The target was the HTH psq-type domain-containing protein from Apibacter muscae.

Target sequence: MKTTKNKRMSYSDITSETKKKVLDYYLNNSNNSIPDLEKKFNISQKLIHRIIEEGRKEKQPIKKQED

Starting antibody Fv, numbered sequentially along each chain: VH: QVQLPESGPRLVKPSETLSLTCSVSGEGRFRRRLVVTWIRQHPGKGLEWIGNIHYSGITNYSPSLKTRLTISIDTSKNQFYLRLNSATAADTAVYYCARGGDTGTSPDDPRVTMDVWGQGTTVTVSS VL: DIVMTQSPLSLPVTPGEPASISCRSSQSKNPNGLDIFVDWYLQKPGQSPQLLIYLDDARYSGVPDRFSGSGSGTYFTLKISRVEAEDVGVYYCMQGNQLPFTFGQGTKVEIK

A model of the two together, with the target as the first chain:
Amino acid sequence: MKTTKNKRMSYSDITSETKKKVLDYYLNNSNNSIPDLEKKFNISQKLIHRIIEEGRKEKQPIKKQED
Amino acid sequence: QVQLPESGPRLVKPSETLSLTCSVSGEGRFRRRLVVTWIRQHPGKGLEWIGNIHYSGITNYSPSLKTRLTISIDTSKNQFYLRLNSATAADTAVYYCARGGDTGTSPDDPRVTMDVWGQGTTVTVSS
Amino acid sequence: DIVMTQSPLSLPVTPGEPASISCRSSQSKNPNGLDIFVDWYLQKPGQSPQLLIYLDDARYSGVPDRFSGSGSGTYFTLKISRVEAEDVGVYYCMQGNQLPFTFGQGTKVEIK
Repeated sequence: MKTTKNKRMSYSDITSETKKKVLDYYLNNSNNSIPDLEKKFNISQKLIHRIIEEGRKEKQPIKKQED
Repeated sequence: QVQLPESGPRLVKPSETLSLTCSVSGEGRFRRRLVVTWIRQHPGKGLEWIGNIHYSGITNYSPSLKTRLTISIDTSKNQFYLRLNSATAADTAVYYCARGGDTGTSPDDPRVTMDVWGQGTTVTVSS
Repeated sequence: DIVMTQSPLSLPVTPGEPASISCRSSQSKNPNGLDIFVDWYLQKPGQSPQLLIYLDDARYSGVPDRFSGSGSGTYFTLKISRVEAEDVGVYYCMQGNQLPFTFGQGTKVEIK
């Protein structure tokens, strides 16, 4: 019985790269549902919500786009 | 940083409209996901959610207030407005606005957390 | 509406003691089958509320690690491992998942 570990992945188990990909996808696709993000990234709904909330608290890098 | 432009208590006469403004800044890339929530607290009582507005202009109102309540946004100024018509003494409270992000992606997943709160504006409805 | 019921409503403590506050929701999921998560706010005397814990168990930035949250389904708990004098105030649980969003009644924590 080894399947419960994946269901109990913690926030700290998610790489910074993956968190950024989730956040970028969320911010660039205003109509995605949390189940869509869960399916796309194989990350639980609770952790998706947390990635988004933590991303909102962080100072966002200045992009090279027309400011 | 969420701010209320009013300083000090606000006195409103019965039957008049209660009007408040909340300014929000510093959202960066999250501006289009911004949700501003209005909460009130009657003297000596707990917190009551009264409504919110998404950056897109979509509003949600507490059922107890929705017939009198209008929440609106001016995206060019990052200002959010509360209007409560036909005020009565029962509307006397401290009114807060709070910043949150919409971590849901649709009406069927409306998840909101309020991470920054304004200082509150005391509104007294009295003749 | 999801009703959030807190217990206790008044909690006198001695500094250095642990404290525990519970919150029960009337439902565990919204109409679309998504889990309800609980956020915890502290309103210190004379101040506006501040976020302590979100999504049941995540500490907000700057919140001391003596605060912890847990729970699932309909039962949620906020714990303070060692209460300090600055922790006095009213603690509110809240669900921000199903409209209308709702708060618990508040738990007043005070030094006895």

All structures and outcomes below came from computational prediction, and none was tested experimentally.

The first mutant, VL Leu34→Met + VL Phe37→Arg, underperformed the starting design in silico. Within CDR-L1, VL Met34 only grazed target Gln45, as the leucine had. VL Phe37, however, had rested against target Lys46, and arginine put a positive charge beside that lysine. Repulsion may explain the loss and the accompanying shift in pose, although the substitutions were not tested separately.

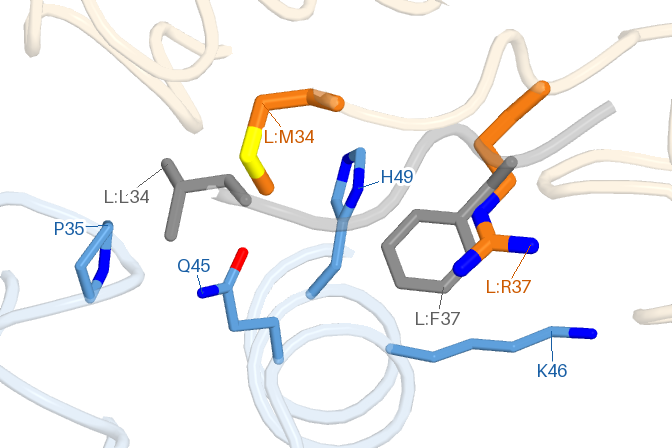
VL Phe37→Arg + VL Leu34→Met near target Pro35, Gln45, Lys46 and His49, with old side chains in gray, new ones in orange and target residues in blue. The close-ups each come from a single predicted structure, whose polar contacts are dashed; the discussion ignores those that don't recur across predictions.

With VH Thr105→Ala + VH Arg111→Leu, both in CDR-H3, predicted binding was weaker. VH Thr105 had hydrogen-bonded to the backbone of target Asn32 and lain against Asn32 and Ser33 in a target loop. Alanine, with no hydroxyl, merely brushed target Ser33 and Pro35. VH Leu111 kept little of the arginine's contact with target His49, so either change could have loosened the hold.

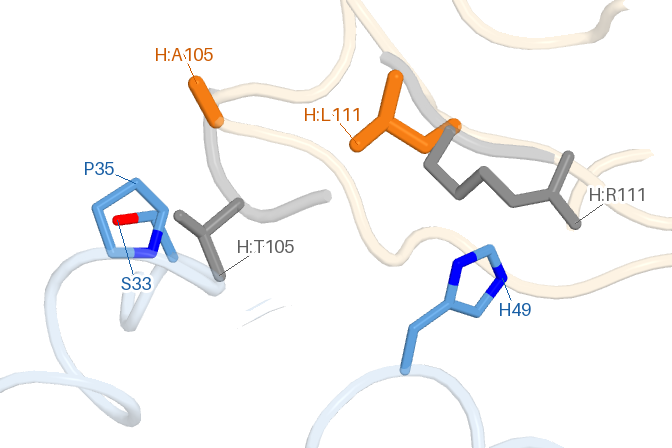
VH Thr105→Ala + VH Arg111→Leu near target Ser33, Pro35 and His49, with the old binder laid onto the new pose.

VH Arg29→Trp + VL Ala58→Asp underperformed by a wide margin. VH Arg29 in CDR-H1 had formed a salt bridge with target Asp24 and leaned on target Leu27, while VL Ala58 in CDR-L2 had sat against target Arg50. The mutant could not be placed reliably. Tryptophan cannot form that salt bridge, which is a possible cause, and any attraction between the new aspartate and target Arg50 did not rescue the pair.

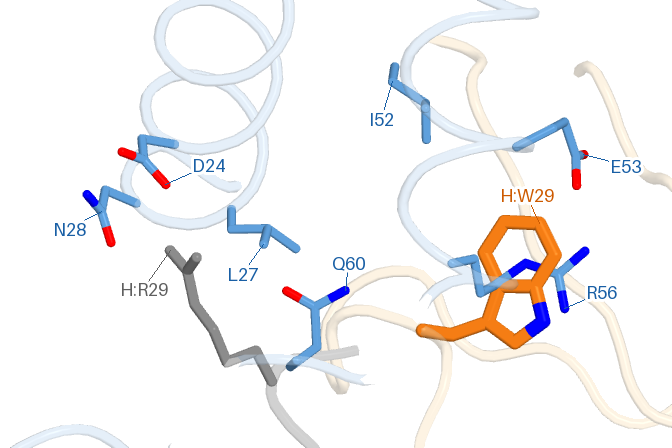
VH Arg29→Trp laid onto the earlier pose, with target residues including Asp24, Leu27 and Arg56.

Predicted binding was weaker for VL Leu55→Gln + VL Asp57→Glu in CDR-L2. VL Leu55 had nestled against target His49 and Arg50, its backbone hydrogen-bonding to target Lys46, and VL Asp57 had paired with that lysine's charge. The new pose was too uncertain to interpret. Glutamine offers less nonpolar surface than leucine, and glutamate keeps the charge but alters its reach, so either might have spoiled the fit.

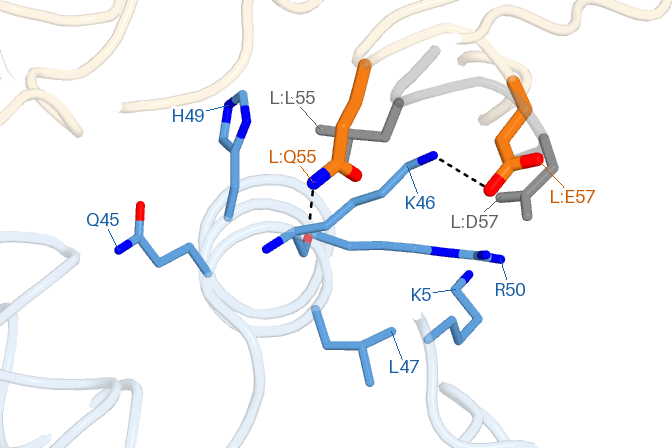
VL Leu55→Gln + VL Asp57→Glu near target Lys46, His49, Arg50 and their neighbors.

The mutant VH Arg33→Tyr + VL Asp57→Val fell far behind in silico. VH Arg33 in CDR-H1 had hydrogen-bonded to target Tyr26 and to the backbone at target Tyr26 and Asn29, and it had also touched target Ser30. No dependable pose emerged. Tyrosine cannot reproduce arginine's spread of hydrogen-bond donors, and valine removes the charge that paired with target Lys46, so the mutant plausibly lost polar support in both chains.

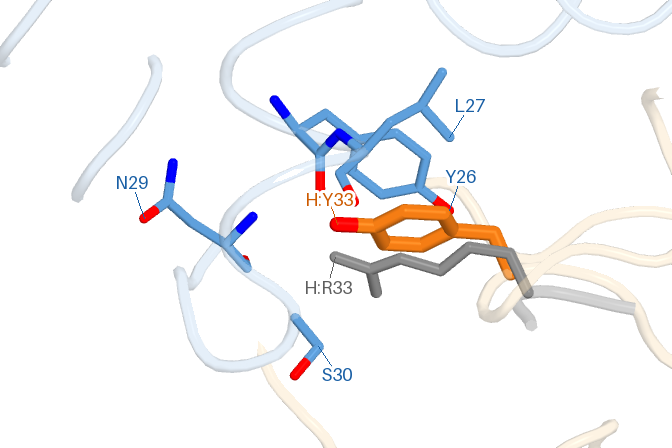
VH Arg33→Tyr laid onto the earlier pose, with target Tyr26, Leu27, Asn29 and Ser30.

VH Glu27→Tyr + VH Arg111→Gln gave weaker predicted binding. VH Glu27 in CDR-H1 had lightly touched the oppositely charged target Arg56, whereas tyrosine found no lasting partner. VH Gln111 stayed against target His49 and added a hydrogen bond to it. Meanwhile, VH Thr103 lost its own hydrogen bond to that histidine, and VL Asp56 lost its salt bridge to target Lys46. The new bond apparently did not make up for the losses.

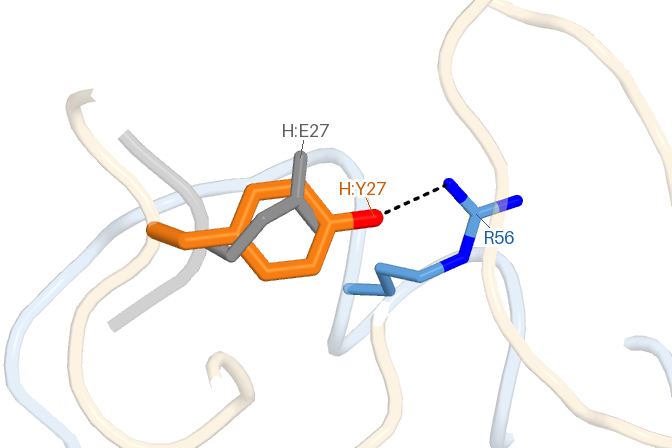
VH Glu27→Tyr with target Arg56.

VH Thr103→Asp + VH Arg111→Leu underperformed in silico. VH Thr103 in CDR-H3 had hydrogen-bonded to target His49 and fitted against His49, Ile52 and Glu53 on a target helix. Aspartate left that site for target Ile34, perhaps because a negative charge sits poorly between an isoleucine and a glutamate. VH Leu111 still contacted target His49, but the salt bridge from VH Asp115 to target Arg56 disappeared.

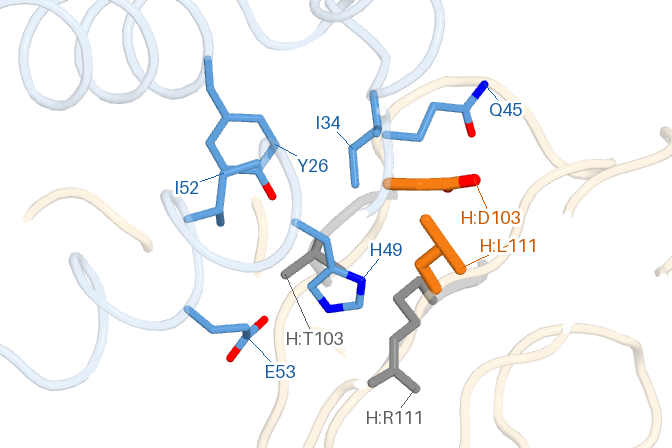
VH Thr103→Asp + VH Arg111→Leu near target Tyr26, Ile34, Gln45, His49, Ile52 and Glu53.

VH Arg111→Lys outperformed the starting design in silico and became the running best. Lysine lay against target His49 as arginine had, and the gains appeared elsewhere. The backbones of VH Thr103 and VH Gly104 gained hydrogen bonds to target His49 and Tyr26, respectively, and VH Arg29 reached target Ile62. A slimmer side chain with the same charge may have let CDR-H3 settle more closely.

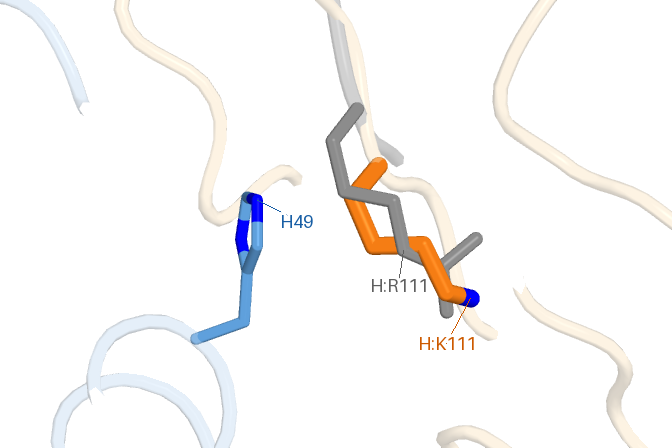
VH Arg111→Lys with target His49.

Built on that design, VH Arg33→Lys + VH Thr103→Leu had weaker predicted binding. In the running best, VH Arg33 simply rested on target Tyr26. Lysine added hydrogen bonds to the backbone of target Tyr26 and Asn29, plus contact with target Leu27. VH Leu103 remained against target Ile52 and Glu53 but lost threonine's hydrogen bonding to target His49, and VH Gly104 lost its bond to target Tyr26. These CDR-H3 losses may have outweighed the CDR-H1 gains.

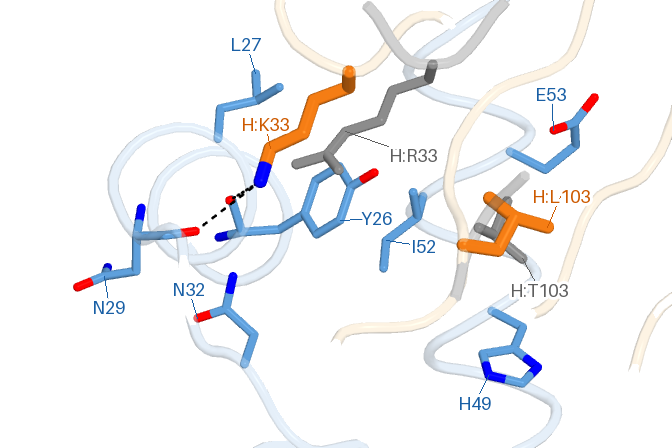
VH Thr103→Leu + VH Arg33→Lys near target residues including Tyr26, Asn29, His49, Ile52 and Glu53.

For VH Arg29→Met + VH Gly100→Trp, predicted binding was much weaker, and the pose could not be trusted. Methionine could in principle preserve the nonpolar contacts of VH Arg29 with target Leu27 and Ile62, but not its salt bridge to target Asp24. VH Gly100 had just skimmed target Arg56, and a large ring there might have crowded the interface or bent CDR-H3. Their separate effects remained unknown.

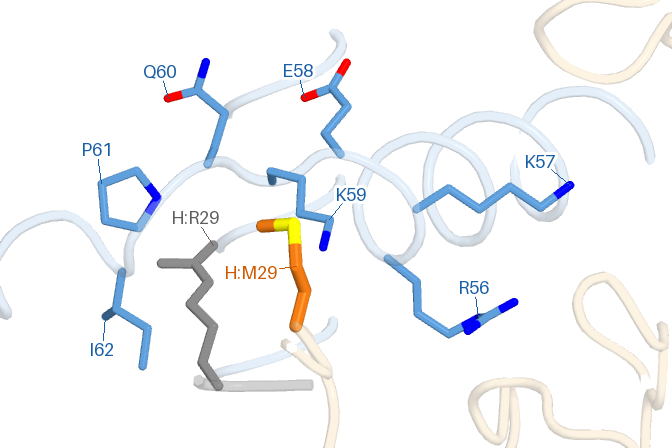
VH Arg29→Met laid onto the earlier pose, with the target stretch from Arg56 to Ile62.

VL Asp35→Tyr, in CDR-L1, underperformed the running best in silico. Aspartate had made only glancing contact with target Gln45, and the tyrosine's backbone formed a hydrogen bond to it. However, VL Asp56 lost its salt bridge to target Lys46, and VH Arg29 lost touch with target Ile62. Removing a negative charge near this basic part of the target may have cost more than the new bond supplied.

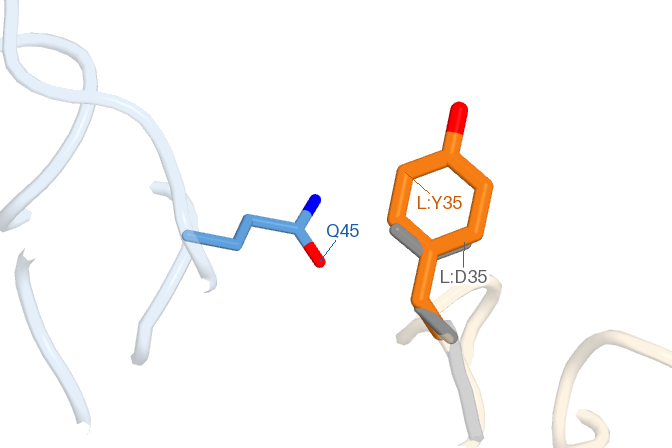
VL Asp35→Tyr with target Gln45.

VH Lys111→Ser + VL Ala58→Pro sharply weakened predicted binding. Serine, short and uncharged, did not maintain the lysine's contact with target His49, while proline still met target Arg50 as alanine had. The pose moved, and VH Thr103 lost its hydrogen bond to target His49, although VH Arg33 gained bonds to the backbone of target Asn29 and Ser30. Lost support at the histidine and proline's constraint on CDR-L2 were both possible causes.

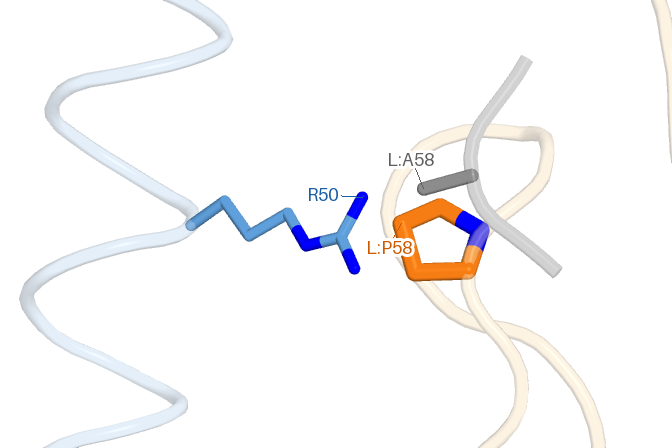
VL Ala58→Pro with target Arg50.

Predicted binding was stronger with VH Arg33→His + VH Pro110→Leu, which became the running best. Histidine kept the contact with target Tyr26 and added a hydrogen bond, as suits a compact polar ring. VH position 110 had no persistent target contact before or after, but nearby VH Thr105 and VH Asp109 gained hydrogen bonds to the backbone of target Asn32 and Ile34, respectively. VH Thr103 gave up its backbone bond to target His49. Removing proline may have freed CDR-H3, though neither substitution could be credited alone.

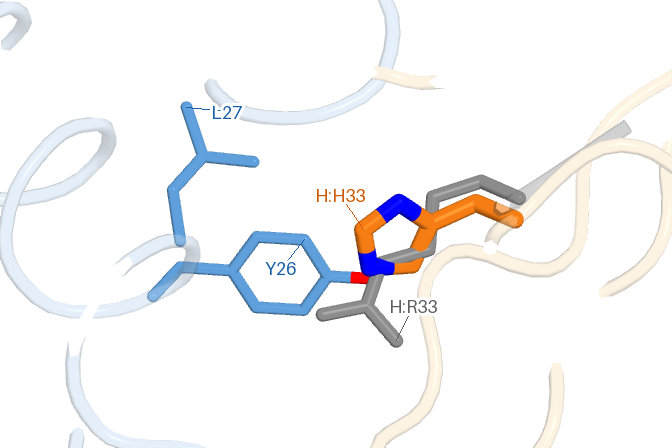
VH Arg33→His with target Tyr26 and Leu27.

On that background, VH Lys111→Leu underperformed heavily in silico. Leucine still lay against target His49, yet the pose shifted, and VH Thr103 lost its hydrogen bonds to target His49 and Tyr26 along with its contact with target Glu53. This single substitution suggested that touching the histidine was not enough, and that lysine's charge or reach helped position the loop.

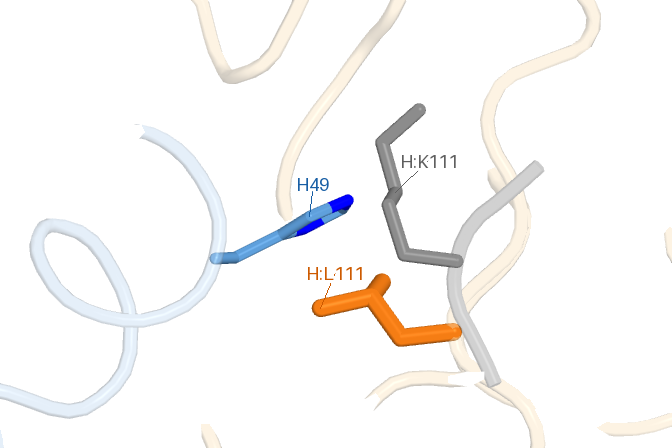
VH Lys111→Leu with target His49.

VH Phe30→His + VH Thr103→Leu made predicted binding far weaker. VH Phe30 in CDR-H1 had fitted among target Leu23, Leu27, Gly55 and Arg56, a largely nonpolar patch suited to its ring. The more polar histidine left it and only brushed target Gln60. VH Leu103 kept contact with target Glu53 and made a backbone bond to target His49, but lost threonine's side-chain bond and its contact with target Ile52. The pose changed, and VH His33 moved from target Tyr26 to target Arg56, consistent with both loops losing their footing.

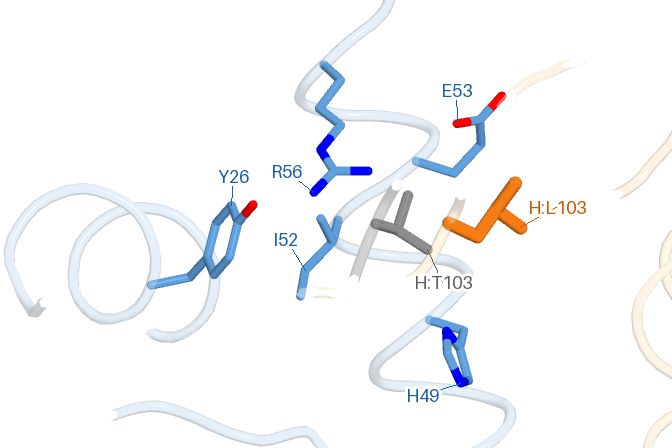
VH Thr103→Leu with target Tyr26, His49, Ile52, Glu53 and Arg56.

VH Asp108→Glu + VL Asn32→Tyr outperformed the running best in silico and was kept. Neither position, in CDR-H3 and CDR-L1 respectively, held a consistent target contact before or after. VH Thr103 even lost its backbone bond to target Tyr26, and VH Thr105 its bond to target Asn32. The contacts did not explain this gain.

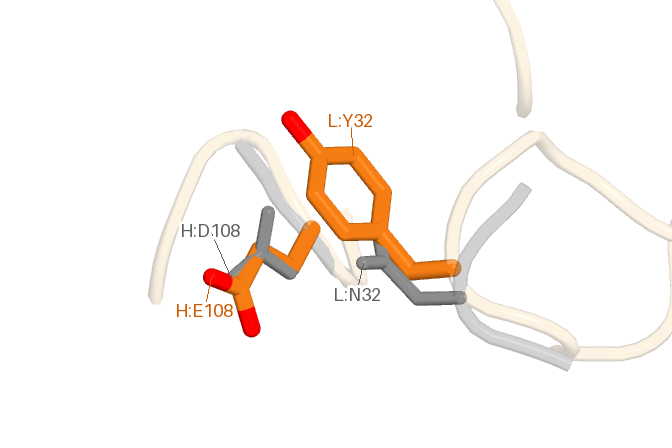
VH Asp108→Glu + VL Asn32→Tyr, with no target residue close enough to be drawn.

The overall best design carried VH Arg33→His + VH Asp108→Glu + VH Pro110→Leu + VH Arg111→Lys + VL Asn32→Tyr. Its predicted binding was far stronger than that of the starting design, and its interface was modelled with confidence.

Final sequence: VH: QVQLPESGPRLVKPSETLSLTCSVSGEGRFRRHLVVTWIRQHPGKGLEWIGNIHYSGITNYSPSLKTRLTISIDTSKNQFYLRLNSATAADTAVYYCARGGDTGTSPEDLKVTMDVWGQGTTVTVSS VL: DIVMTQSPLSLPVTPGEPASISCRSSQSKNPYGLDIFVDWYLQKPGQSPQLLIYLDDARYSGVPDRFSGSGSGTYFTLKISRVEAEDVGVYYCMQGNQLPFTFGQGTKVEIK

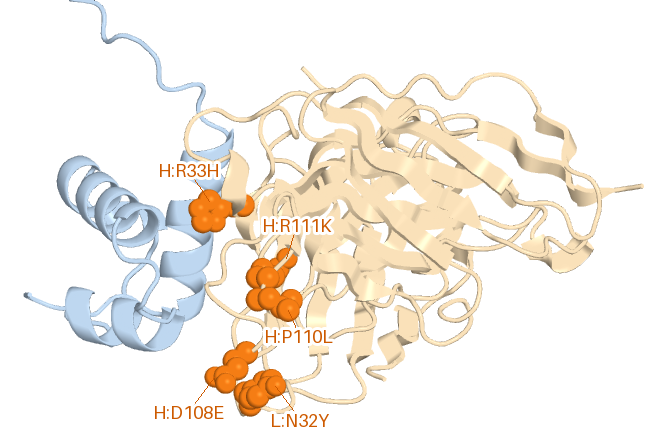
The whole final complex, with the target in pale blue, the binder in pale orange and side chains that differ from the start as orange spheres.

The predictions favored a binder with a nonpolar ring at VH Phe30 against target Leu23 and Leu27, a positive charge at VH Arg29 for target Asp24, and a compact polar ring at VH His33 for target Tyr26. At target His49, they favored the small hydroxyl-bearing VH Thr103 together with the long, positive VH Lys111. VH Thr105 and VH Asp109 covered the target stretch from Asn32 to Ile34. Acidic side chains met the target's basic ones, with VH Glu27 and VH Asp115 at Arg56, and VL Asp56 and VL Asp57 at Lys46. VL Phe37, VL Leu55 and VL Ala58 supplied nonpolar surface along target Lys46, His49 and Arg50.

The predictions argued against placing positive charge beside target Lys46, removing acidic residues near it, putting a neutral residue at VH 111, or replacing VH Arg29, VH Phe30 or VH Thr103. Most of that evidence came from paired substitutions, with only VH 111 and VL 35 tested alone. Overall, the predictions favored conservative changes and changes at the edge of the interface that left its central contacts in place.